# Substitutions in a minibinder against a DUF3768 domain-containing protein

The target is a bacterial DUF3768 domain-containing protein.

Target sequence: MDAIMNDVKVQRIALLNDAFRKSGFGVVLTCGVQSVHDLQVLLKAVREFNSFDENNDPYGERDFGRINWFGDKVFWKIDYYNRSMDAWEDPLSPNCQRVLTVMLADEY

Starting binder sequence: SLRERLEAVLARAKQLRAEAEAAYDAGNGDEFSPTLPVNLDDDGKGESLTTYLYFDLEGVTREEAEAGFDMIERLIASFIRRAPQ

Computed backbone of the complex, before any changes:
């Protein structure tokens, strides 16, 4: 029972994360990402990212990804915050605010 | 000071929000794609970590943009609350 219920929760989290990432608005970029080749195309690649597998997304939440971008290793990550933006919040809570951050691997 | 820099960033974010609203009113939302440099010195050692907020309204409804700006302003406000006095 709990394995089936956990799969349902994970699928819902993944759907919410995909929808948030694909909306494309309000992305936090670290300093190093500002200097990458063709930043706007990179951000489109982040929105359209679909290269998940058991090695890079073992929990299936679709909240993290890696992109090799013209010699740079780029990470993106979704974090879950409460409405005050000062603490973690349950990703299924109606009060959860997601934040998408794009960073270089060495800034992580 | 870090607090003063973050307050200036918050003021700039509010200005960008107003510009986005004007772009939607004028039917030009699809071409609004500014960045907002946010200079975060969260280690307190004088080294600046610049983070950027990227805005692209292409394919984004007015309601989605309003939610995004609200999130951005709350994020900056949380950094201000955590900044040293």
């Amino acid at each position: 029972m709990d394995a089936i219920m956990n799969d349902v929760k994970v699928q819902r989290i993944a759907l919410l994360n995909d929808a948030f990432r694909k909306s494309g608005f309000g992305v936090v970029l670290t300093c190093g990402v500002q200097s990458v080749h063709d930043l706007q195309v990179l951000l489109k690649a982040v929105r359209e990212f679909n290269s998940f597998d058991e090695n890079n997304d073992p929990y299936g939440e679709r909240d993290f990804g890696r992109i090799n971008w013209f010699g740079d290793k780029v990470f993106w990550k979704i974090d879950y915050y409460n409405r005050s933006m000062d603490a973690w919040e349950d990703p299924l809570s109606p009060n959860c605010q997601r934040v998408l951050t794009v960073m270089l691997a060495d800034e992580y | 000071s870090l607090r003063e820099r973050l307050e200036a960033v918050l003021a700039r974010a509010k200005q960008l929000r107003a510009e986005a609203e004007a772009a939607y009113d004028a039917g030009n939302g699809d071409e609004f794609s500014p960045t907002l440099p946010v200079n975060l010195d969260d280690d307190g050692k004088g080294e600046s970590l610049t983070t950027y907020l990227y805005f692209d309204l292409e394919g984004v409804t007015r309601e989605e943009a309003e939610a995004g700006f609200d999130m951005i302003e709350r994020l900056i406000a949380s950094f201000i609350r955590r900044a040293p006095q």

All structures and changes in binding described here are inferred by computation, not measured.

## The edge strand and the second helix

The first mutant combines F55I and R74W. In the parent sequence, initially the starting binder, Phe55 on the second strand rests against target Phe25, while Arg74 on the second helix hydrogen-bonds to target Gln97 and the backbone of target Arg83. Computed binding goes down sharply, and no reliable bound arrangement emerges. Losing either the aromatic ring or arginine's hydrogen bonds could be responsible.

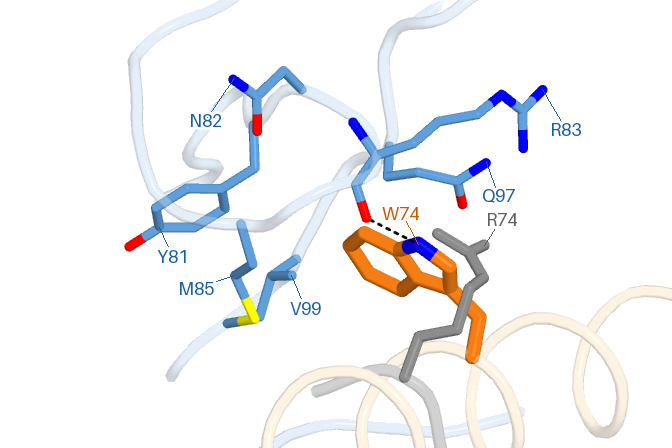
R74W near target Arg83, Met85 and Gln97, with the old side chain in gray, the new one in orange and target residues in blue. Dashes in these pictures mark polar contacts in a single prediction; the text follows the consensus of the predictions, so the two can differ.

Y52F and L75M alter binder Tyr52, which touches target Leu29 and Gln34, and binder Leu75, which touches target Met85. Predicted binding is about the same, so the parent sequence stays. Phe52 keeps a backbone hydrogen bond to target Leu29 and lies against target Cys31 and Gln34. Met75 reaches target Met85 and Val99, while binder Met71 loses its contact with Met85. Both substitutions preserve hydrophobic bulk, which may be why they are tolerated.

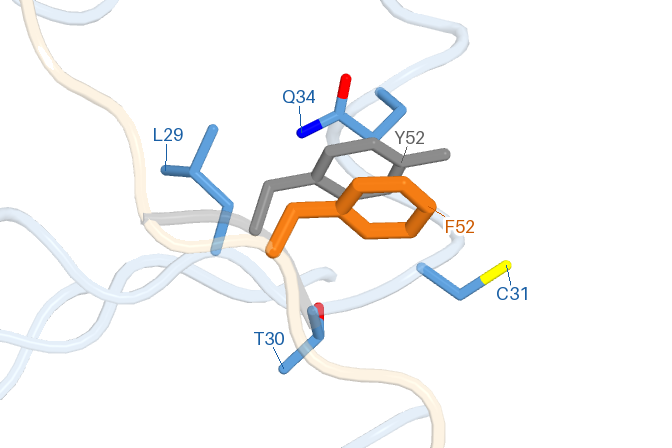
Y52F beside target Leu29, Cys31 and Gln34.

S78T adds a methyl group to binder Ser78, which sits against target Met85. This mutant is predicted to bind far more weakly and cannot be placed on the target with confidence. Threonine branches close to the backbone, so it may crowd the contact or strain the helix.

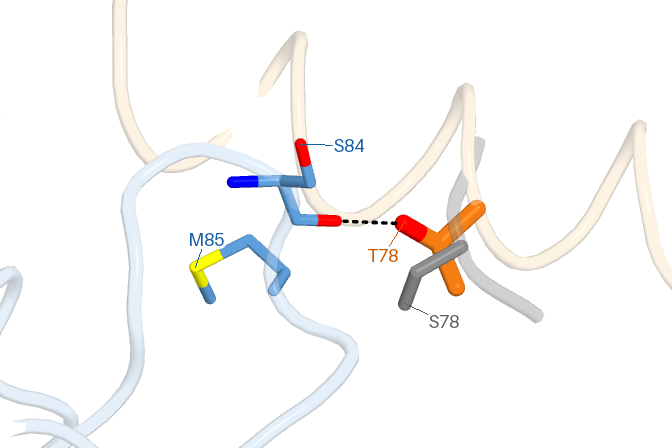
S78T beside target Ser84 and Met85.

V38I changes a first-strand valine with no steady target contact, and F55Y adds a hydroxyl to the ring that meets target Phe25. Computed binding hardly moves, and neither substitution is kept. Neither new residue touches the target consistently, suggesting that the contact at position 55 is dispensable here.

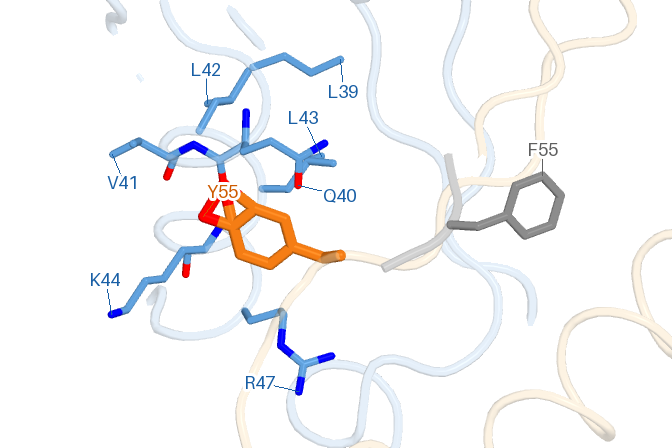
F55Y with target Gln40, Leu43, Lys44 and Arg47.

I72G and R74Q both fall in the second helix, where Ile72 grazes target Phe25 and Gly26 and Arg74 bonds to target Arg83 and Gln97. Predicted binding is weaker, with no dependable model of the complex. Glycine may loosen the helix, and glutamine lacks arginine's reach and charge, but the two effects cannot be separated.

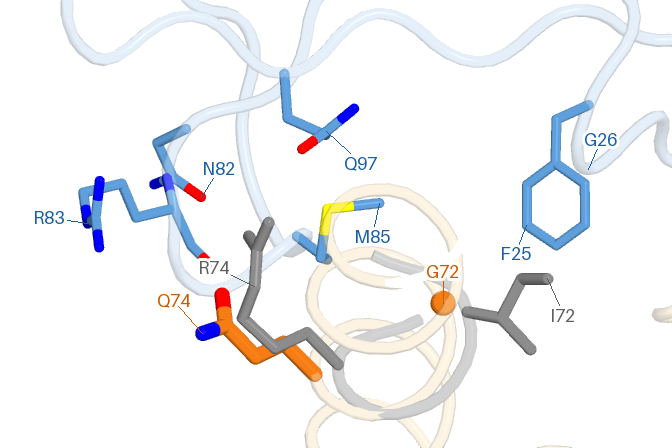
I72G and R74Q with target Phe25, Gly26, Arg83 and Gln97.

L49R replaces a binder loop leucine that has no regular target partner, while R74P replaces the same hydrogen-bonding arginine. Computed binding goes down steeply, and the binder's placement becomes uncertain. Proline is a plausible cause, since it removes the side-chain bonds and lacks the backbone NH that a helix uses, although Arg49 may contribute.

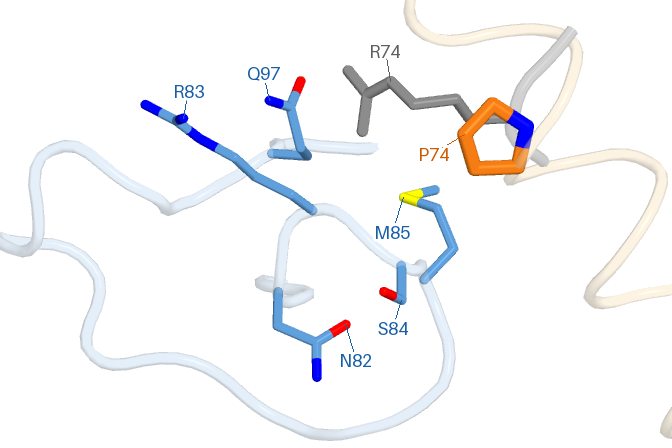
R74P near target Arg83, Met85 and Gln97.

## The loops and the hydrophobic contacts

G46D places aspartate at a binder loop glycine that makes no sustained contact with the target. The mutant is predicted to bind more tightly and becomes the parent sequence. Asp46 finds no partner either, but binder Tyr54 gains packing against target Val27. The effect may be indirect, through the shape of the loop.

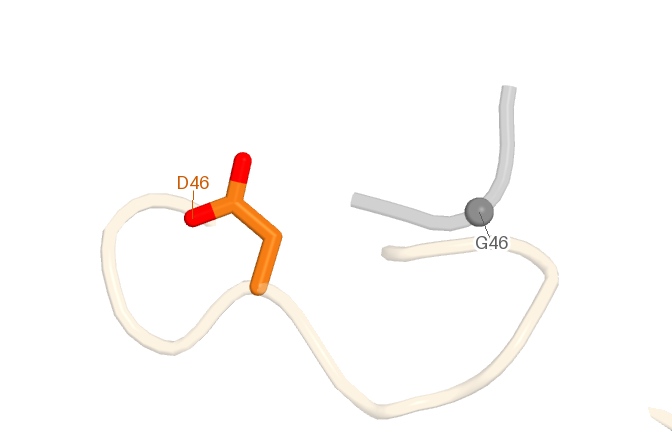
G46D, with no target residue near enough to draw.

K14R changes a first-helix lysine outside the interface, and L75F enlarges the leucine beside target Met85. Predicted binding is weaker, even though Phe75 touches both Val28 and Met85 of the target. A rigid ring may fit here less easily than leucine or flexible methionine, though Arg14 cannot be excluded as the cause.

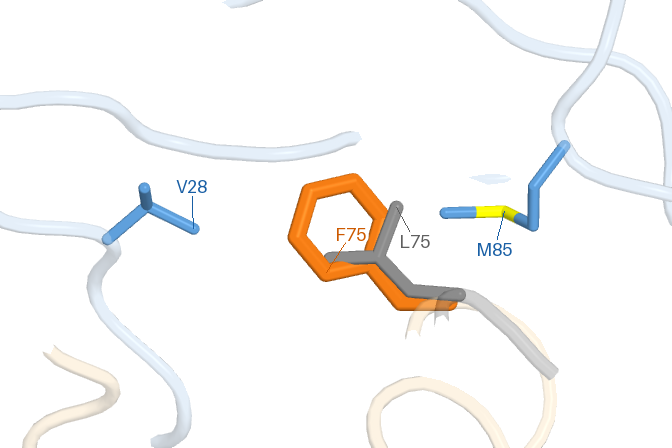
L75F beside target Val28 and Met85.

In S48R, the replaced binder loop serine only brushes target Cys31. Computed binding is essentially unchanged, and serine is retained. Arg48 remains just as peripheral, which may explain the tolerance, although binder Tyr54 and Met71 lose packing against target Val27 and Gly26, respectively.

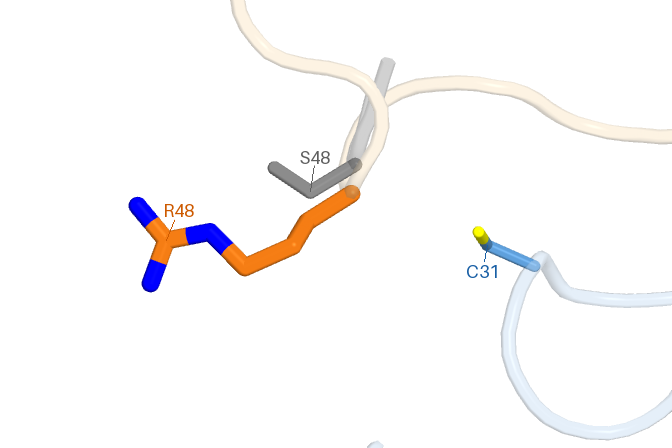
S48R near target Cys31.

L53I and L57A change two binder leucines, one on the second strand against target Val28 and one in the following loop against target Phe25. Computed binding goes up greatly, and both substitutions enter the parent sequence. Ile53 now meets target Gly26, as does binder Phe55, while Tyr54 gives up its packing on target Val27. Ala57 still touches target Phe25, and binder Ala65 joins it. Isoleucine favors strands, and the smaller alanine may let the binder close around the target's ring, but this mutant isolates neither effect.

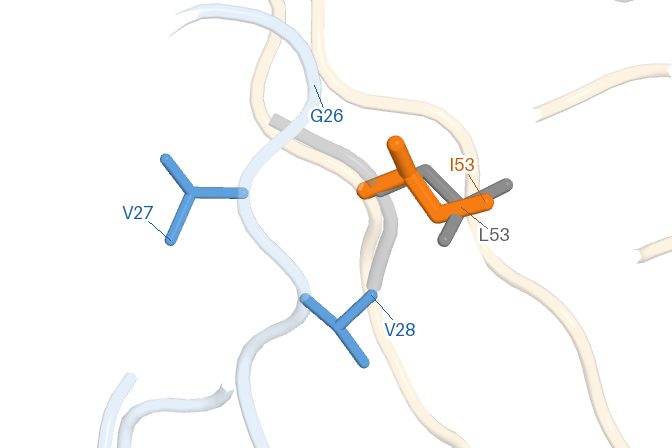
L53I beside target Gly26, Val27 and Val28.

D41S and E58A remove two negative charges from binder loops. Asp41 has no lasting target contact, and Glu58 only skims target Arg47. Predicted binding stays level, so neither is adopted. Ser41 and Ala58 are similarly uninvolved, suggesting that these charges contribute little in this background.

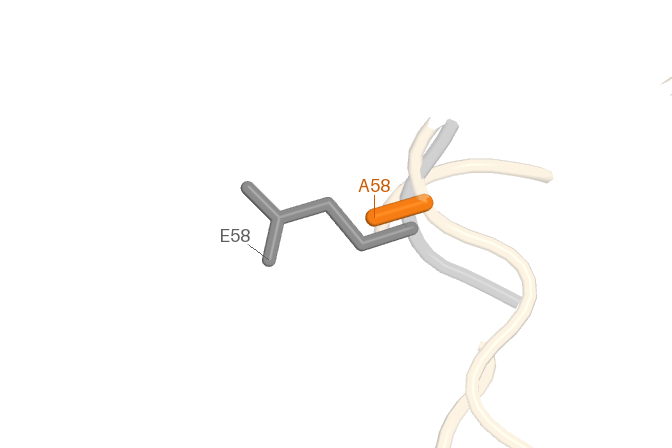
E58A, with no target residue within drawing distance.

P34E replaces a proline in the binder's first strand that has no steady partner on the target. Predicted binding is stronger, and Glu34 is carried forward. It makes no steady contact itself, but binder Phe32 now reaches target Phe25, while binder Thr50 loses its backbone hydrogen bond to target Cys31. Removing proline's backbone constraint may let this segment settle differently.

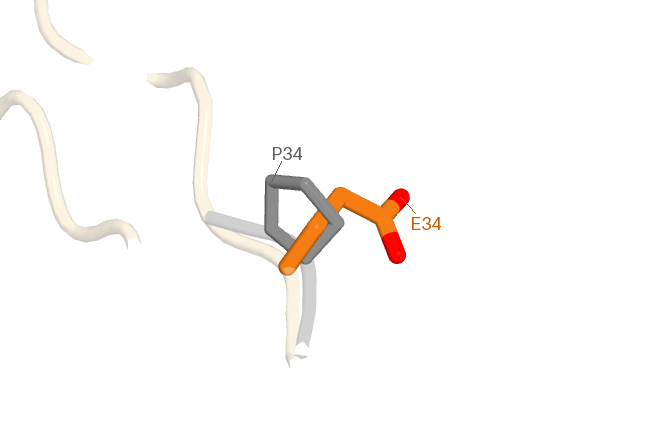
P34E, with no target residue close enough to show.

## The surroundings of target Phe25 and the flanking contacts

E58I replaces a binder glutamate that, in the current parent sequence, forms a salt bridge with target Lys44 and a backbone hydrogen bond to target Arg47. There is little change in computed binding, and glutamate stays. Ile58 merely grazes Arg47, while binder Ile53 gains contact with target Val28. The salt bridge may be worth little, or the new packing may offset its loss.

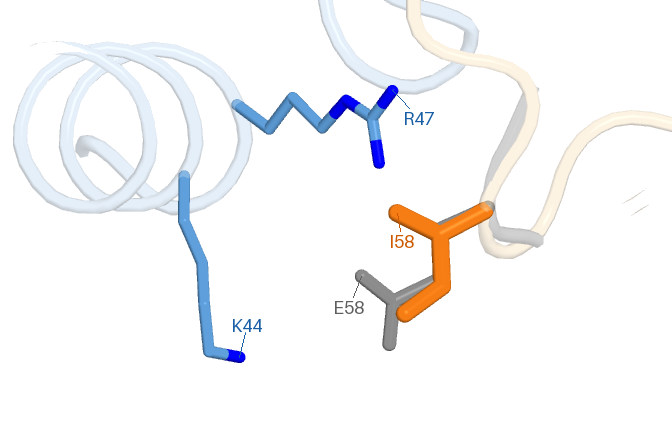
E58I near target Lys44 and Arg47.

A65F and R81Y put aromatic rings on the second helix, where Ala65 touches target Phe25 and Arg81 hydrogen-bonds to the backbone of target Ser84. The pair is predicted to bind more weakly. Phe65 keeps its contact, but Tyr81 has no steady partner. Binder Thr50 regains its bond to target Cys31, yet Tyr54 loses its backbone bond to target Gly26 and Glu58 loses both polar contacts. Crowding at 65 and the missing bond at 81 are both reasonable explanations.

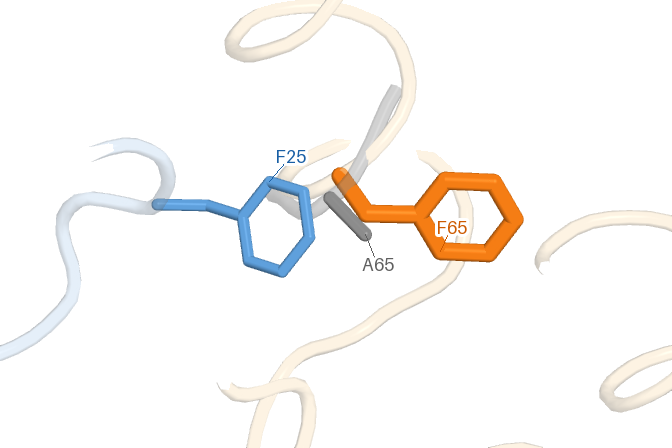
A65F beside target Phe25.

K14R, at the lysine outside the interface, is next paired with A57L, which restores leucine where binder alanine touches target Phe25. Computed binding goes down. Leu57 still meets that ring, but binder Phe32 no longer does, and the Tyr54 bond to target Gly26 and the Glu58 salt bridge disappear. This fits a preference for a small residue at 57, although Arg14 is present in both mutants of its kind that lose ground and is not tested alone.

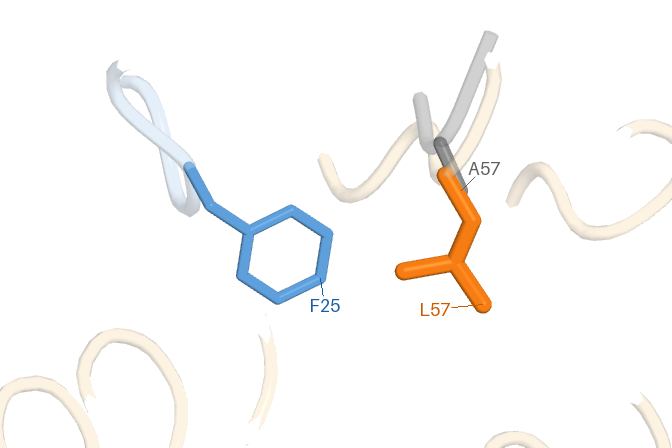
A57L beside target Phe25.

G68E introduces a charged side chain at a second-helix glycine that lightly touches target Phe25. Predicted binding is much weaker. Glu68 presses against the ring, binder Met71 shifts from target Gly26 and Gln97 to Met85, and binder Glu58 loses its bond to target Arg47. Glycine probably leaves room that glutamate fills, at the added cost of placing a charge against a nonpolar surface.

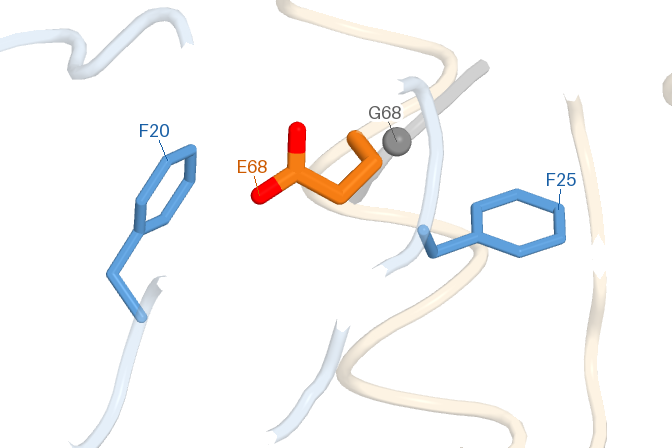
G68E near target Phe20 and Phe25.

Y52S shrinks the binder tyrosine now lying against target Cys31 and Gln34, while S78I enlarges the serine beside target Met85. The result is a large fall in computed binding. Ser52 keeps the backbone bond to target Leu29 and hydrogen-bonds to Gln34, but the ring's packing is gone. Ile78 still touches Met85, while binder Ile72 loses target Gly26 and binder Arg81 loses target Ser84. Isoleucine branches as threonine does, so the result agrees with S78T, though losing the ring may matter too.

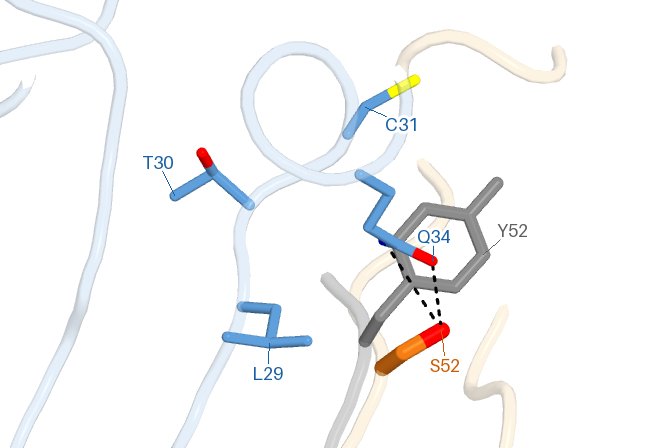
Y52S beside target Leu29, Cys31 and Gln34.

F55Y and D56G alter neighbors on the second strand. Phe55 lies against target Phe25 and Gly26, and the Asp56 backbone bonds to target Arg47. Predicted binding holds steady, and the parent sequence is retained. Tyr55 keeps both contacts, whereas Gly56 only brushes Phe25. The Glu58 salt bridge is lost as Ile53 gains target Val28, an exchange that again appears roughly neutral.

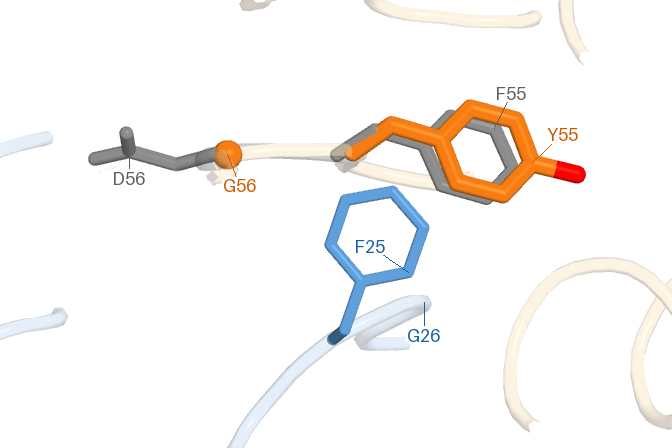
F55Y and D56G near target Phe25 and Gly26.

S33L replaces a first-strand serine that just reaches target Gln40, and I72A trims the helix residue resting on target Gly26. Computed binding goes up, and both substitutions are kept. Leu33 remains marginal, and Ala72 has no steady contact. Binder Arg74 trades its bond to the backbone of target Arg83 for packing against Arg83 and Met85, while Tyr52 loses target Cys31 and Tyr54 loses a hydrogen bond to target Gln40. These contacts do not clearly explain the gain, though alanine, unlike the earlier glycine, favors a helix.

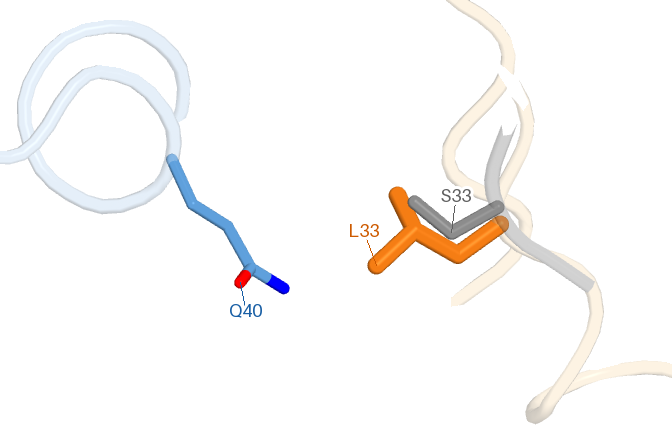
S33L near target Gln40.

## The interface as a whole

The best design in the series carries S33L, P34E, G46D, L53I, L57A and I72A. It is predicted to bind far more tightly than the starting binder, and its interface is modelled with confidence.

Final binder sequence: SLRERLEAVLARAKQLRAEAEAAYDAGNGDEFLETLPVNLDDDGKDESLTTYIYFDAEGVTREEAEAGFDMAERLIASFIRRAPQ

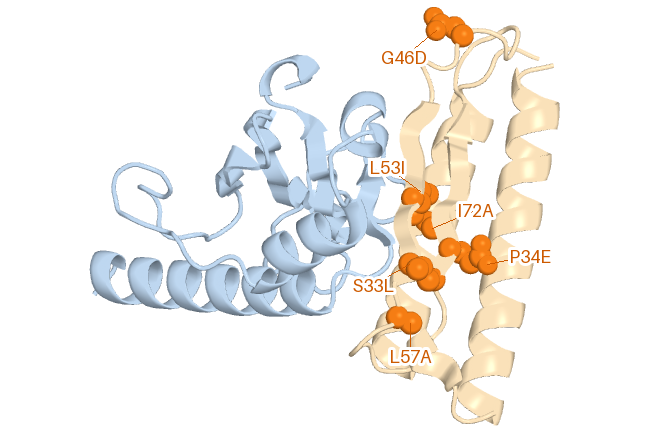
The final complex, with the target in pale blue, the binder in pale orange and side chains that differ from the start as orange spheres.

The predictions favor a binder strand that pairs with target Gly26, Val27 and Leu29 through the backbones of positions 52 and 54. Aromatic side chains add packing there, with tyrosine or phenylalanine tolerated at 52. Target Phe25 is best surrounded by a mixture of larger hydrophobic binder residues (Phe32, Phe55, Val60 and Phe69) and small ones that leave it room (Ala57, Ala65 and Gly68). Among the small residues, only Gly68 is supported by a single substitution.

Along the second helix, the predictions favor leucine or methionine at 75 and serine at 78 against target Met85, with arginines at 74 and 81 reaching target Gln97 and Ser84. Every mutant lacking either arginine has weaker predicted binding, although each carries a second change. Away from direct contact, binder Glu34 and Asp46 are preferred to proline and glycine.

The clearest things to avoid are glutamate at 68 and β-branching at 78. Paired substitutions also caution against bulk at 57 or 65, a ring at 75, a small residue at 52, and glycine at 72 or proline at 74. An added contact does not by itself improve computed binding to this target, where leaving room appears to matter as well.